# Replacements in a minibinder against a bacterial DUF302 protein

The target was a DUF302 domain-containing protein from bacteria.

Target sequence: MRKQVSGKYDEVLAKIPELLKGEGFGVLTRIDVTATVKEKLGVDFRRYQILGACNPKLAHQALTYEVGLGVMLPCNVAVWEDDAGKVIVSAVDPLQTIASQDPNLEPIARQVREKLSRVLAQL

Starting binder sequence: SRLRRFIRRQERLRDRVIRQLERLVERYRRRRERGEEDNDDDRREFEAILARVASEQAPGVFANALQALLNA

A model of the two together, with the target as the first chain:
């Protein structure tokens, strides 16, 4: 799920953790991709950050069903500036990835999608 | 099962991306030791990794690989 968002990169980035919290997601990880690739690779890169969002109740249900799903977690929300200077926010859609592989995951995946869609709608 | 085969593909992609990023880290380290200037080749390779992860719909794999790089 992807949205071009009105506003400046820093302002959009600052809103996301509170909107996620309102849907039961905590931010467990934060990767400043711009800074990381400059430091580790010597690469200049667009402003880009990845937030690892976790809803503990839904994550516990998913991992109880199939422990190997950990390779897909936490739910990532990416924020970047495109070449035109527009701010893009992208959140995982588990209905298209995980639930397509196993219908028993559909109820969990639907709840995650609905919650993350509401976060995107408020940006 | 289909789910477990999907998970294994994600794990293999993650491991491949980690190896690719580690090679870029090593090339950058060697350039610094030799006093060499940065060039666009490493940026282009990094962007190619990102494009492959996007085409395989595996953004979680990319984040996991970057986190492993940060912890190394």
């Amino acid at each position: 799920m992807r949205k071009q968002v009105s506003g400046k990169y820093d302002e959009v980035l600052a809103k996301i953790p509170e909107l996620l919290k309102g849907e039961g997601f905590g931010v467990l990880t934060r990767i400043d991709v711009t800074a990381t690739v400059k430091e580790k690779l010597g690469v200049d890169f667009r402003r880009y950050q990845i937030l690892g969002a976790c809803n503990p109740k839904l994550a516990h249900q998913a991992l109880t069903y199939e422990v190997g799903l950990g390779v897909m977690l936490p739910c990532n929300v990416a924020v970047w500036e495109d070449d035109a200077g527009k701010v893009i926010v992208s959140a995982v859609d588990p209905l298209q990835t995980i639930a397509s592989q196993d219908p028993n995951l559909e109820p969990i995946a639907r709840q995650v999608r609905e919650k993350l869609s509401r976060v995107l709608a408020q940006l | 099962s289909r789910l477990r085969r999907f998970i294994r593909r994600q794990e293999r992609l993650r491991d491949r991306v980690i190896r690719q990023l580690e090679r870029l880290v090593e090339r950058y380290r060697r350039r610094r030791e030799r006093g060499e200037e940065d060039n666009d080749d490493d940026r282009r390779e990094f962007e190619a990794i990102l494009a492959r992860v996007a085409s395989e719909q595996a953004p979680g794999v990319f984040a996991n690989a970057l986190q492993a790089l940060l912890n190394a």

All structures and outcomes described here came from computational prediction, and none was measured.

## p.Phe6Ile + p.Ile7Leu

In the binder's first helix, Phe6 lay against target Met72 and Gln101, and Ile7 against Glu66, Gly68 and Leu69. The double replacement ranked lower than the starting design. Leu7 added target Val71 and Met72, but the smaller Ile6 lost Met72, and binder Leu3 lost Leu105. The pair may have fitted this surface less well.

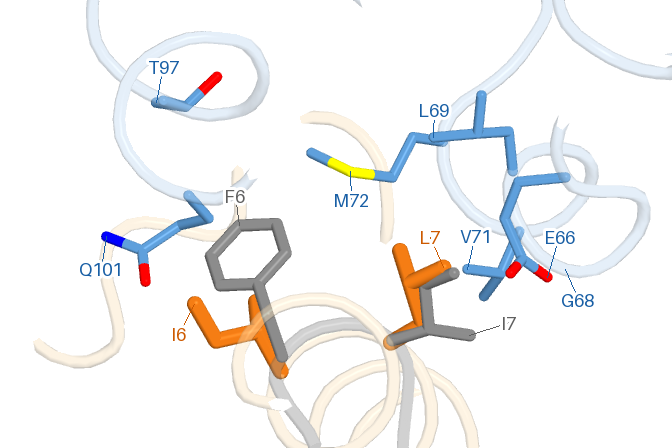
Close-up of p.Phe6Ile + p.Ile7Leu near target Met72 and Gln101, with old side chains gray, new ones orange and target residues blue. These views use one predicted model apiece and draw its polar contacts as dashes; a bond that most other predictions lack is treated as absent in the text.

## p.Leu50Met

Leu50, in the binder's second helix, packed against target Phe45. Methionine left the ranking essentially unchanged. It kept Phe45 and reached Tyr48, so either hydrophobic side chain seemed adequate.

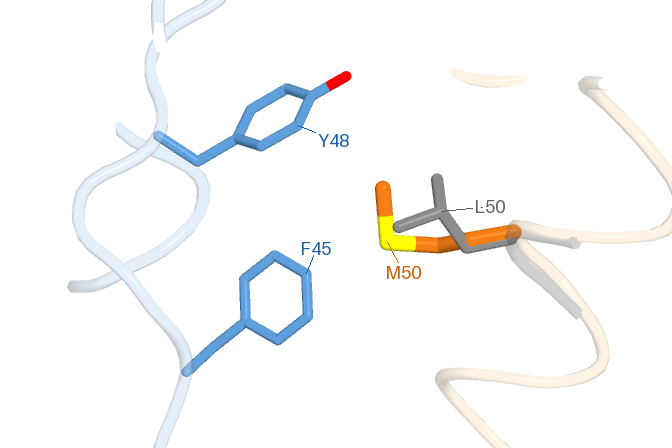
Close-up of p.Leu50Met with target Phe45 and Tyr48.

## p.Asp42Asn

Binder Asp42, also in the second helix, only grazed target Leu41 and Val43. Asparagine was predicted to stabilize the complex, and this design became the parent sequence. Asn42 hydrogen-bonded to the backbone of target Leu41, while binder Asn39 gained bonds to the Leu41 and Gly42 backbone. An amide can donate a hydrogen bond where a carboxylate cannot, which probably suited the end of this target helix.

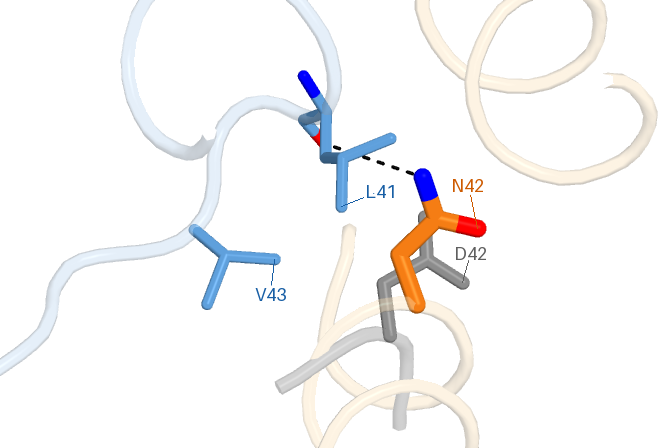
Close-up of p.Asp42Asn with target Leu41 and Val43.

## p.Leu3Arg + p.Phe46Ala

Binder Leu3 sat among target Glu66, Gln101, Asp102 and Leu105, while Phe46 covered Val37, Leu41 and Phe45. This design ranked far worse than the parent sequence. Arg3 formed salt bridges with Glu66 and Asp102 and a hydrogen bond to Tyr65, but lost Gln101 and Leu105. Ala46 hardly reached the target. The new polar contacts apparently could not repay the lost hydrophobic packing.

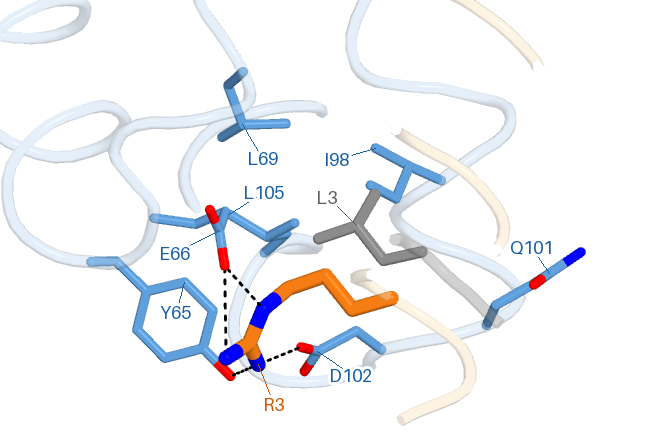
Close-up of p.Leu3Arg with target Tyr65, Glu66, Asp102 and Leu105.

## p.Tyr28Leu + p.Leu70Ile

Tyr28, in the binder's first helix, rested on target Lys40, Leu41 and Gly42; Leu70, in the third, touched Ile31 and Thr36. The pair made no appreciable difference to the ranking. Leu28 kept Leu41 and Gly42, and Ile70 kept Thr36. Binder Asn39 lost its hydrogen bonds, suggesting that they were dispensable.

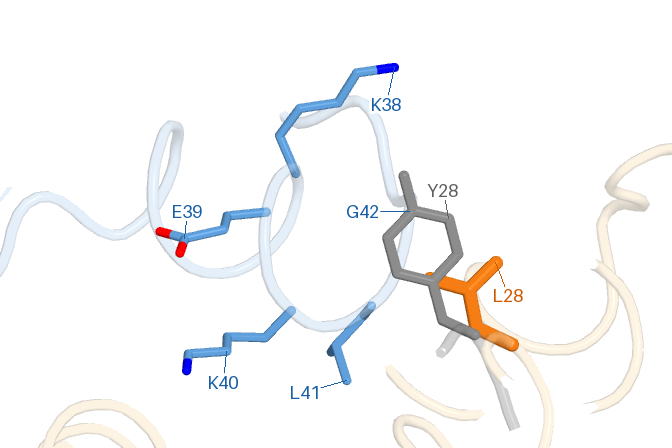
Close-up of p.Tyr28Leu with target Lys40, Leu41 and Gly42.

## p.Phe6His + p.Gly60Ala

Binder Phe6 contacted target Met72 and Gln101, and Gly60, in the third helix, barely met Asn76. Together the replacements were expected to help, and both entered the parent sequence. His6 preserved the packing and added a hydrogen bond to the target Thr97 backbone. Ala60 set its methyl group against Met72, and alanine also favors a helix more than glycine does. Either replacement could have supplied the gain.

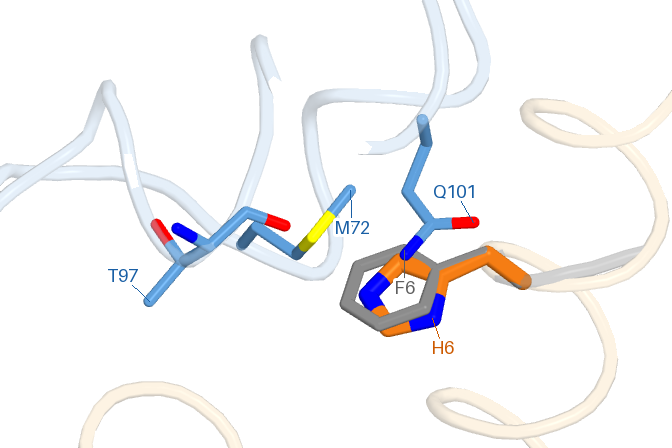
Close-up of p.Phe6His with target Met72, Thr97 and Gln101.

## p.Leu3His + p.Val25Phe + p.Ala60Asn

Binder Leu3 packed into the target patch containing Leu105, Val25 touched Lys40 and Leu41, and Ala60 touched Met72. The combination was predicted to destabilize the complex. His3 hydrogen-bonded to Glu66 and Asp102, Asn60 bonded to Asn76 and the Met72 backbone, and Phe25 kept valine's partners. Like arginine, His3 gave up Leu105, so trading nonpolar packing for polar contacts may again have been costly.

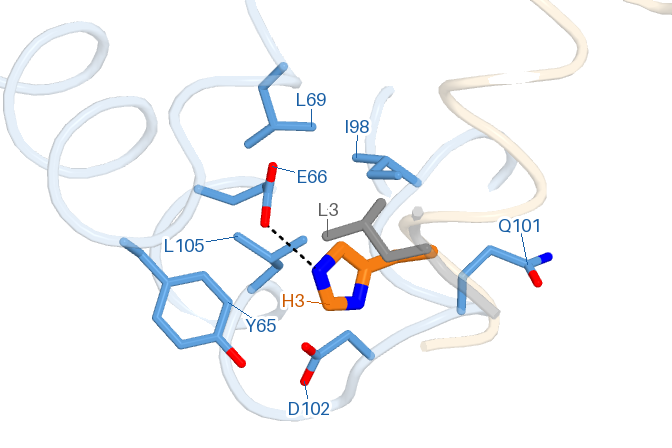
Close-up of p.Leu3His with target Glu66, Asp102 and Leu105.

## p.Leu24Ile + p.Ala60Arg

Leu24, in the binder's first helix, met target Leu41, and Ala60 met Met72. This design ranked level with the parent sequence. Ile24 kept its partner, while Arg60 stretched along target Met72 to Pro74 and hydrogen-bonded to Asn76 and the Leu51 and Pro74 backbone. The cost of ordering and desolvating a long, charged side chain may have offset those bonds.

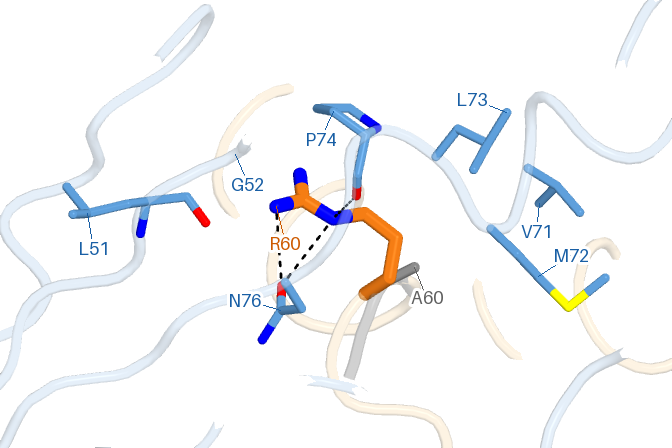
Close-up of p.Ala60Arg with target Leu51, Met72, Pro74 and Asn76.

## p.Tyr28Thr

The ring of binder Tyr28 spanned target Lys40 to Gly42. Threonine ranked worse. It hydrogen-bonded to the Leu41 backbone, and binder Arg32 gained backbone bonds to Lys38 and Glu39, but Thr28 packed only on Leu41 and binder Asn39 lost its bonds. Because leucine had been tolerated without the Asn39 bonds, reduced nonpolar coverage seemed the likelier cause.

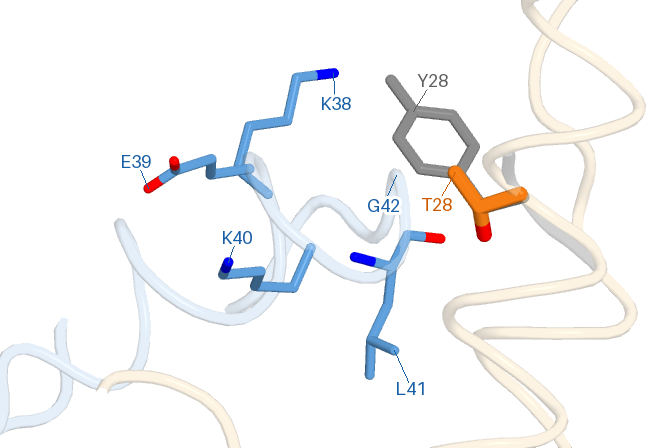
Close-up of p.Tyr28Thr with target Lys40, Leu41 and Gly42.

## p.Gln57Asn + p.Asn64His + p.Ala72Gln

Binder Gln57, in a loop, skimmed target Thr97; Asn64, in the third helix, hydrogen-bonded to the Val71 backbone; and the terminal Ala72 had no steady partner. The design ranked higher, and all three replacements were carried forward. His64 bonded to the backbone of target Gly70, Val71 and Leu73 and packed against Val71, whereas Asn57 and Gln72 made only glancing contacts. The imidazole, offering both polar atoms and a flat face, was the likeliest contributor, though it was never tested alone.

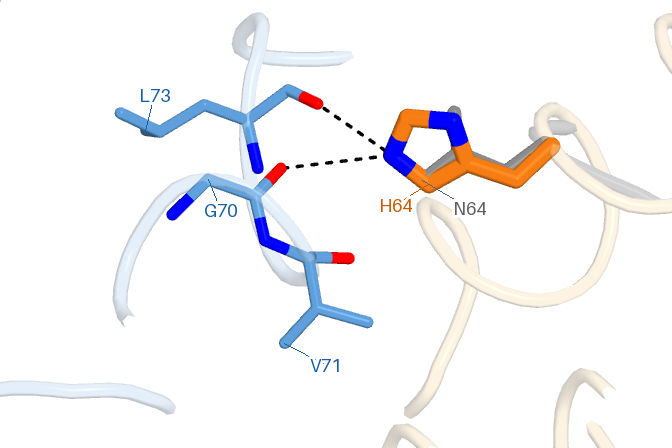
Close-up of p.Asn64His with target Gly70, Val71 and Leu73.

## p.His6Phe + p.Asn42Asp

Binder His6 and Asn42 hydrogen-bonded to the target backbone at Thr97 and Leu41, respectively. Restoring the starting residues was expected to hurt. Phe6 still packed well, but both bonds disappeared, along with those from binder Asn39. The earlier single replacement at position 42 suggested that aspartate explained at least part of the decline.

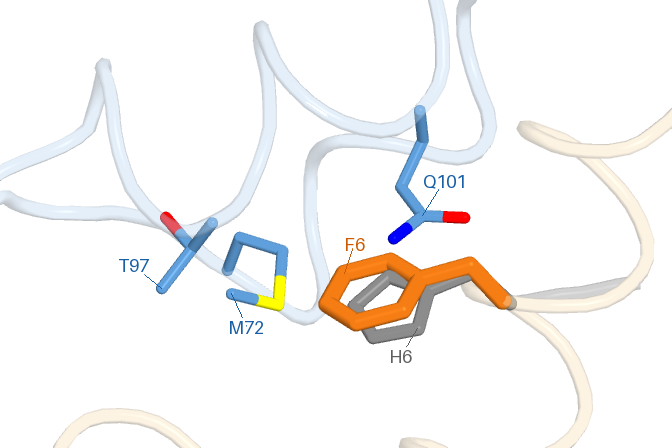
Close-up of p.His6Phe with target Met72, Thr97 and Gln101.

## p.His6Ser + p.Arg14Leu

Besides bonding to target Thr97, binder His6 packed on Met72 and Gln101; Arg14, further along the helix, brushed Val71. The ranking barely moved. Ser6 retained only Gln101, and Leu14 stayed peripheral. Binder Ile7 picked up Met72, perhaps compensating, and the Thr97 bond appeared not to be essential.

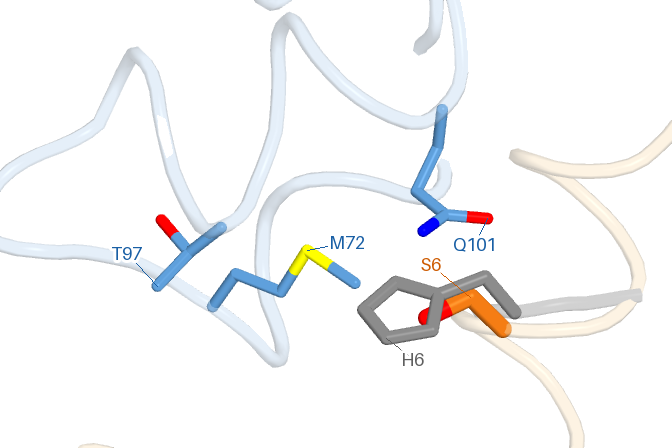
Close-up of p.His6Ser with target Met72, Thr97 and Gln101.

## p.Arg4His + p.Tyr28Trp + p.Asn42Gly

Binder Arg4 formed a salt bridge with target Glu66, Tyr28 covered Lys40 to Gly42, and Asn42 bonded to the Leu41 backbone. These replacements ranked below the parent sequence. His4 made a hydrogen bond in place of the salt bridge, Trp28 missed Lys40, and Gly42 of the binder had no side chain to bond with. Any of these losses could have contributed.

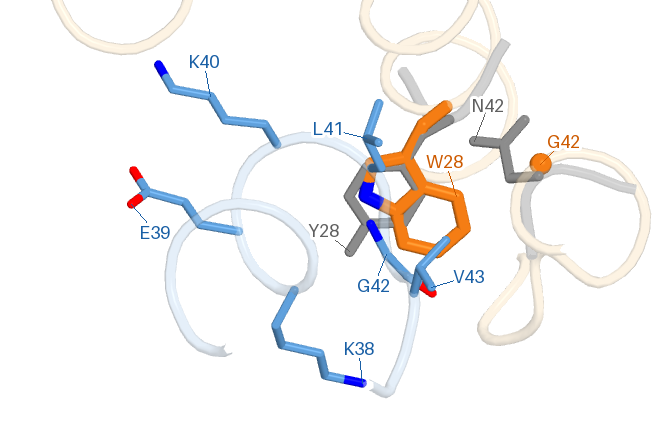
Close-up of p.Tyr28Trp + p.Asn42Gly with target Lys40, Leu41, Gly42 and Val43.

## p.Tyr28Glu + p.Asn42Met

Binder Tyr28 and Asn42 both engaged target Leu41, by packing and hydrogen bonding, respectively. Replacing them was predicted to destabilize the complex. Glu28, like threonine, packed only on Leu41. Met42 touched Leu41 and Val43 but could not make the backbone bond. This site seemed to prefer nonpolar coverage from position 28 and a donor from position 42.

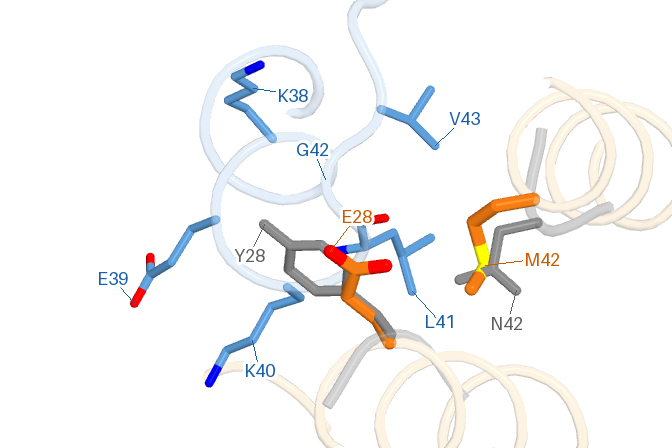
Close-up of p.Tyr28Glu + p.Asn42Met with target Lys40, Leu41, Gly42 and Val43.

## p.Arg2Gln + p.Glu11His + p.Ala60Arg

Binder Arg2 bonded to the target Ser100 backbone and touched Gln101, Glu11 lay on Val71, and Ala60 on Met72. The design ranked neither better nor worse. Gln2 shifted the hydrogen bond to Gln101, and His11 kept Val71. Arg60 rebuilt its earlier network, again without evident benefit.

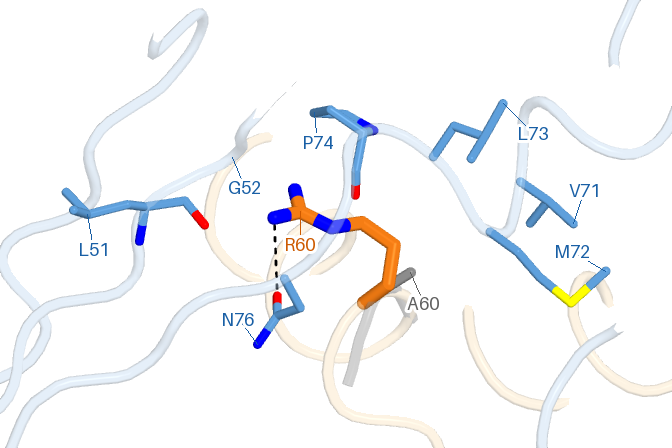
Close-up of p.Ala60Arg with target Leu51, Met72, Pro74 and Asn76.

## p.Glu11Asp + p.Ala60Trp

Binder Glu11 and Ala60 packed against adjacent target residues, Val71 and Met72. This pair was expected to hurt substantially. The shorter Asp11 scarcely reached Val71, while Trp60 lay across Val71, Met72 and Asn76. Binder His6 lost Met72 and Gln10 lost Val71, suggesting that the rigid indole crowded the first helix where flexible arginine had fitted.

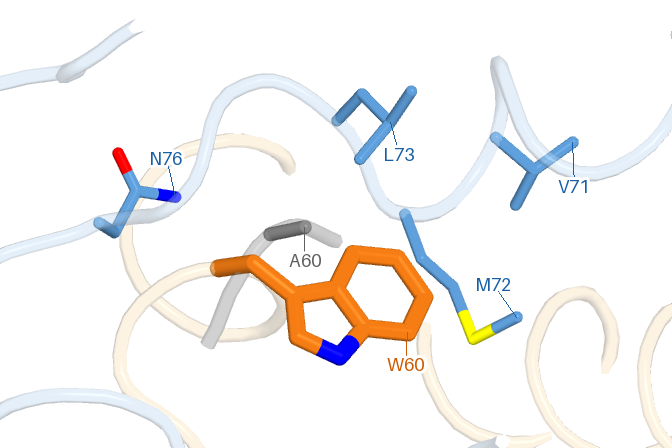
Close-up of p.Ala60Trp with target Val71, Met72 and Asn76.

## p.His6Leu + p.Ala60Ser

Binder His6 and Ala60 shared target Met72, with His6 also contacting Thr97 and Gln101. The ranking was much the same after replacement. Leu6 kept the packing without the Thr97 bond, and Ser60 added a bond to the Met72 backbone. Both positions seemed tolerant of modest changes.

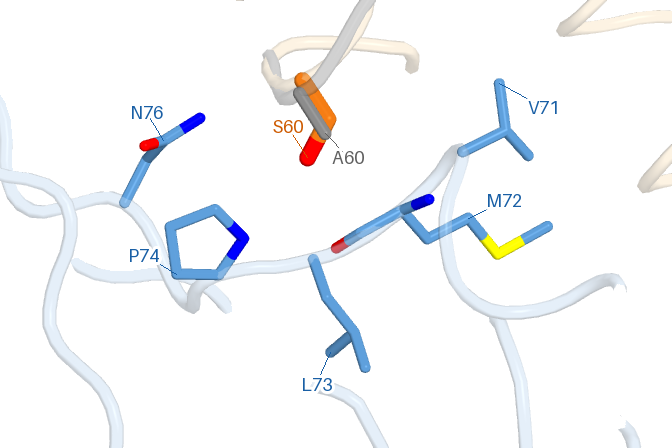
Close-up of p.Ala60Ser with target Met72 and Asn76.

## p.Tyr28Phe + p.His64Arg + p.Leu66Gln

Binder Tyr28 covered target Lys40 to Gly42, His64 engaged Gly70, Val71 and Leu73, and Leu66, in the third helix, packed on Ile31 and Val33. The design ranked far lower. Phe28 kept tyrosine's contacts, but Arg64 lost both its bond to Val71 and its packing there. Gln66 placed a polar amide against the same hydrophobic partners. The latter two replacements were the more plausible causes.

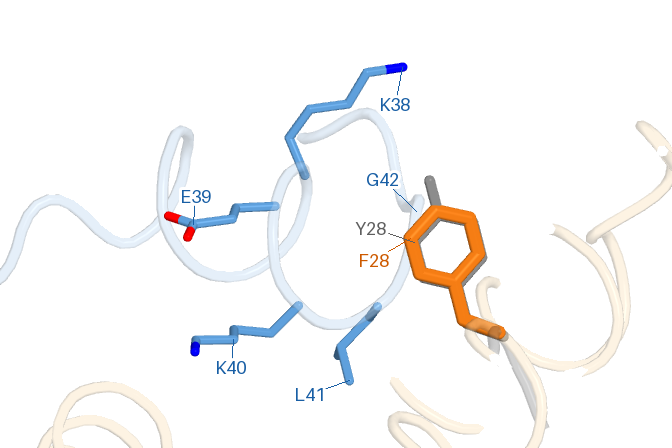
Close-up of p.Tyr28Phe with target Lys40, Leu41 and Gly42.

## The final design and what the target favors

The best design carried p.Phe6His + p.Asp42Asn + p.Gln57Asn + p.Gly60Ala + p.Asn64His + p.Ala72Gln. It ranked far higher than the starting design, and its interface was predicted with confidence.

Final binder sequence: SRLRRHIRRQERLRDRVIRQLERLVERYRRRRERGEEDNDDNRREFEAILARVASENAPAVFAHALQALLNQ

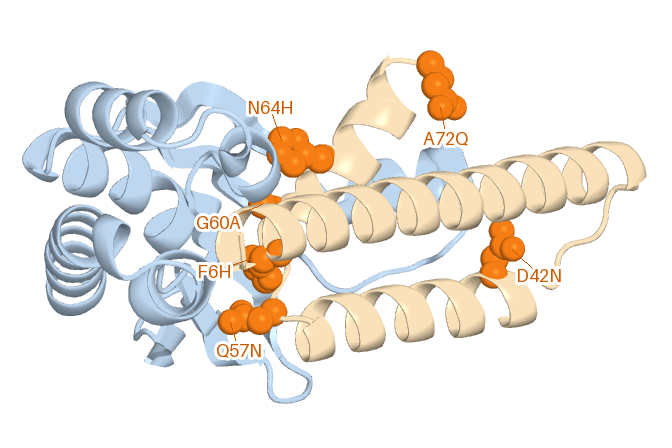
The whole final complex, with the target pale blue, the binder pale orange and side chains that differ from the start as orange spheres.

The predictions favored hydrophobic binder residues at three patches: Leu3 near target Leu105, Phe46 over Val37, Leu41 and Phe45, and Leu66 against Ile31 and Val33, although each was replaced only in combination. Position 28 did best with tyrosine or leucine covering target Leu41 and Gly42.

Polar side chains were favored where they met exposed target backbone: Asn42 at Leu41, the only gain shown by a single replacement, and probably His64 at Gly70, Val71 and Leu73. Binder position 6 accepted histidine, serine or leucine, and position 60 accepted alanine, serine or arginine.

The predictions argued against threonine or glutamate at binder position 28, losing the donor at 42, and probably tryptophan at 60. Designs that gained hydrogen bonds or salt bridges while giving up nonpolar packing often ranked lower.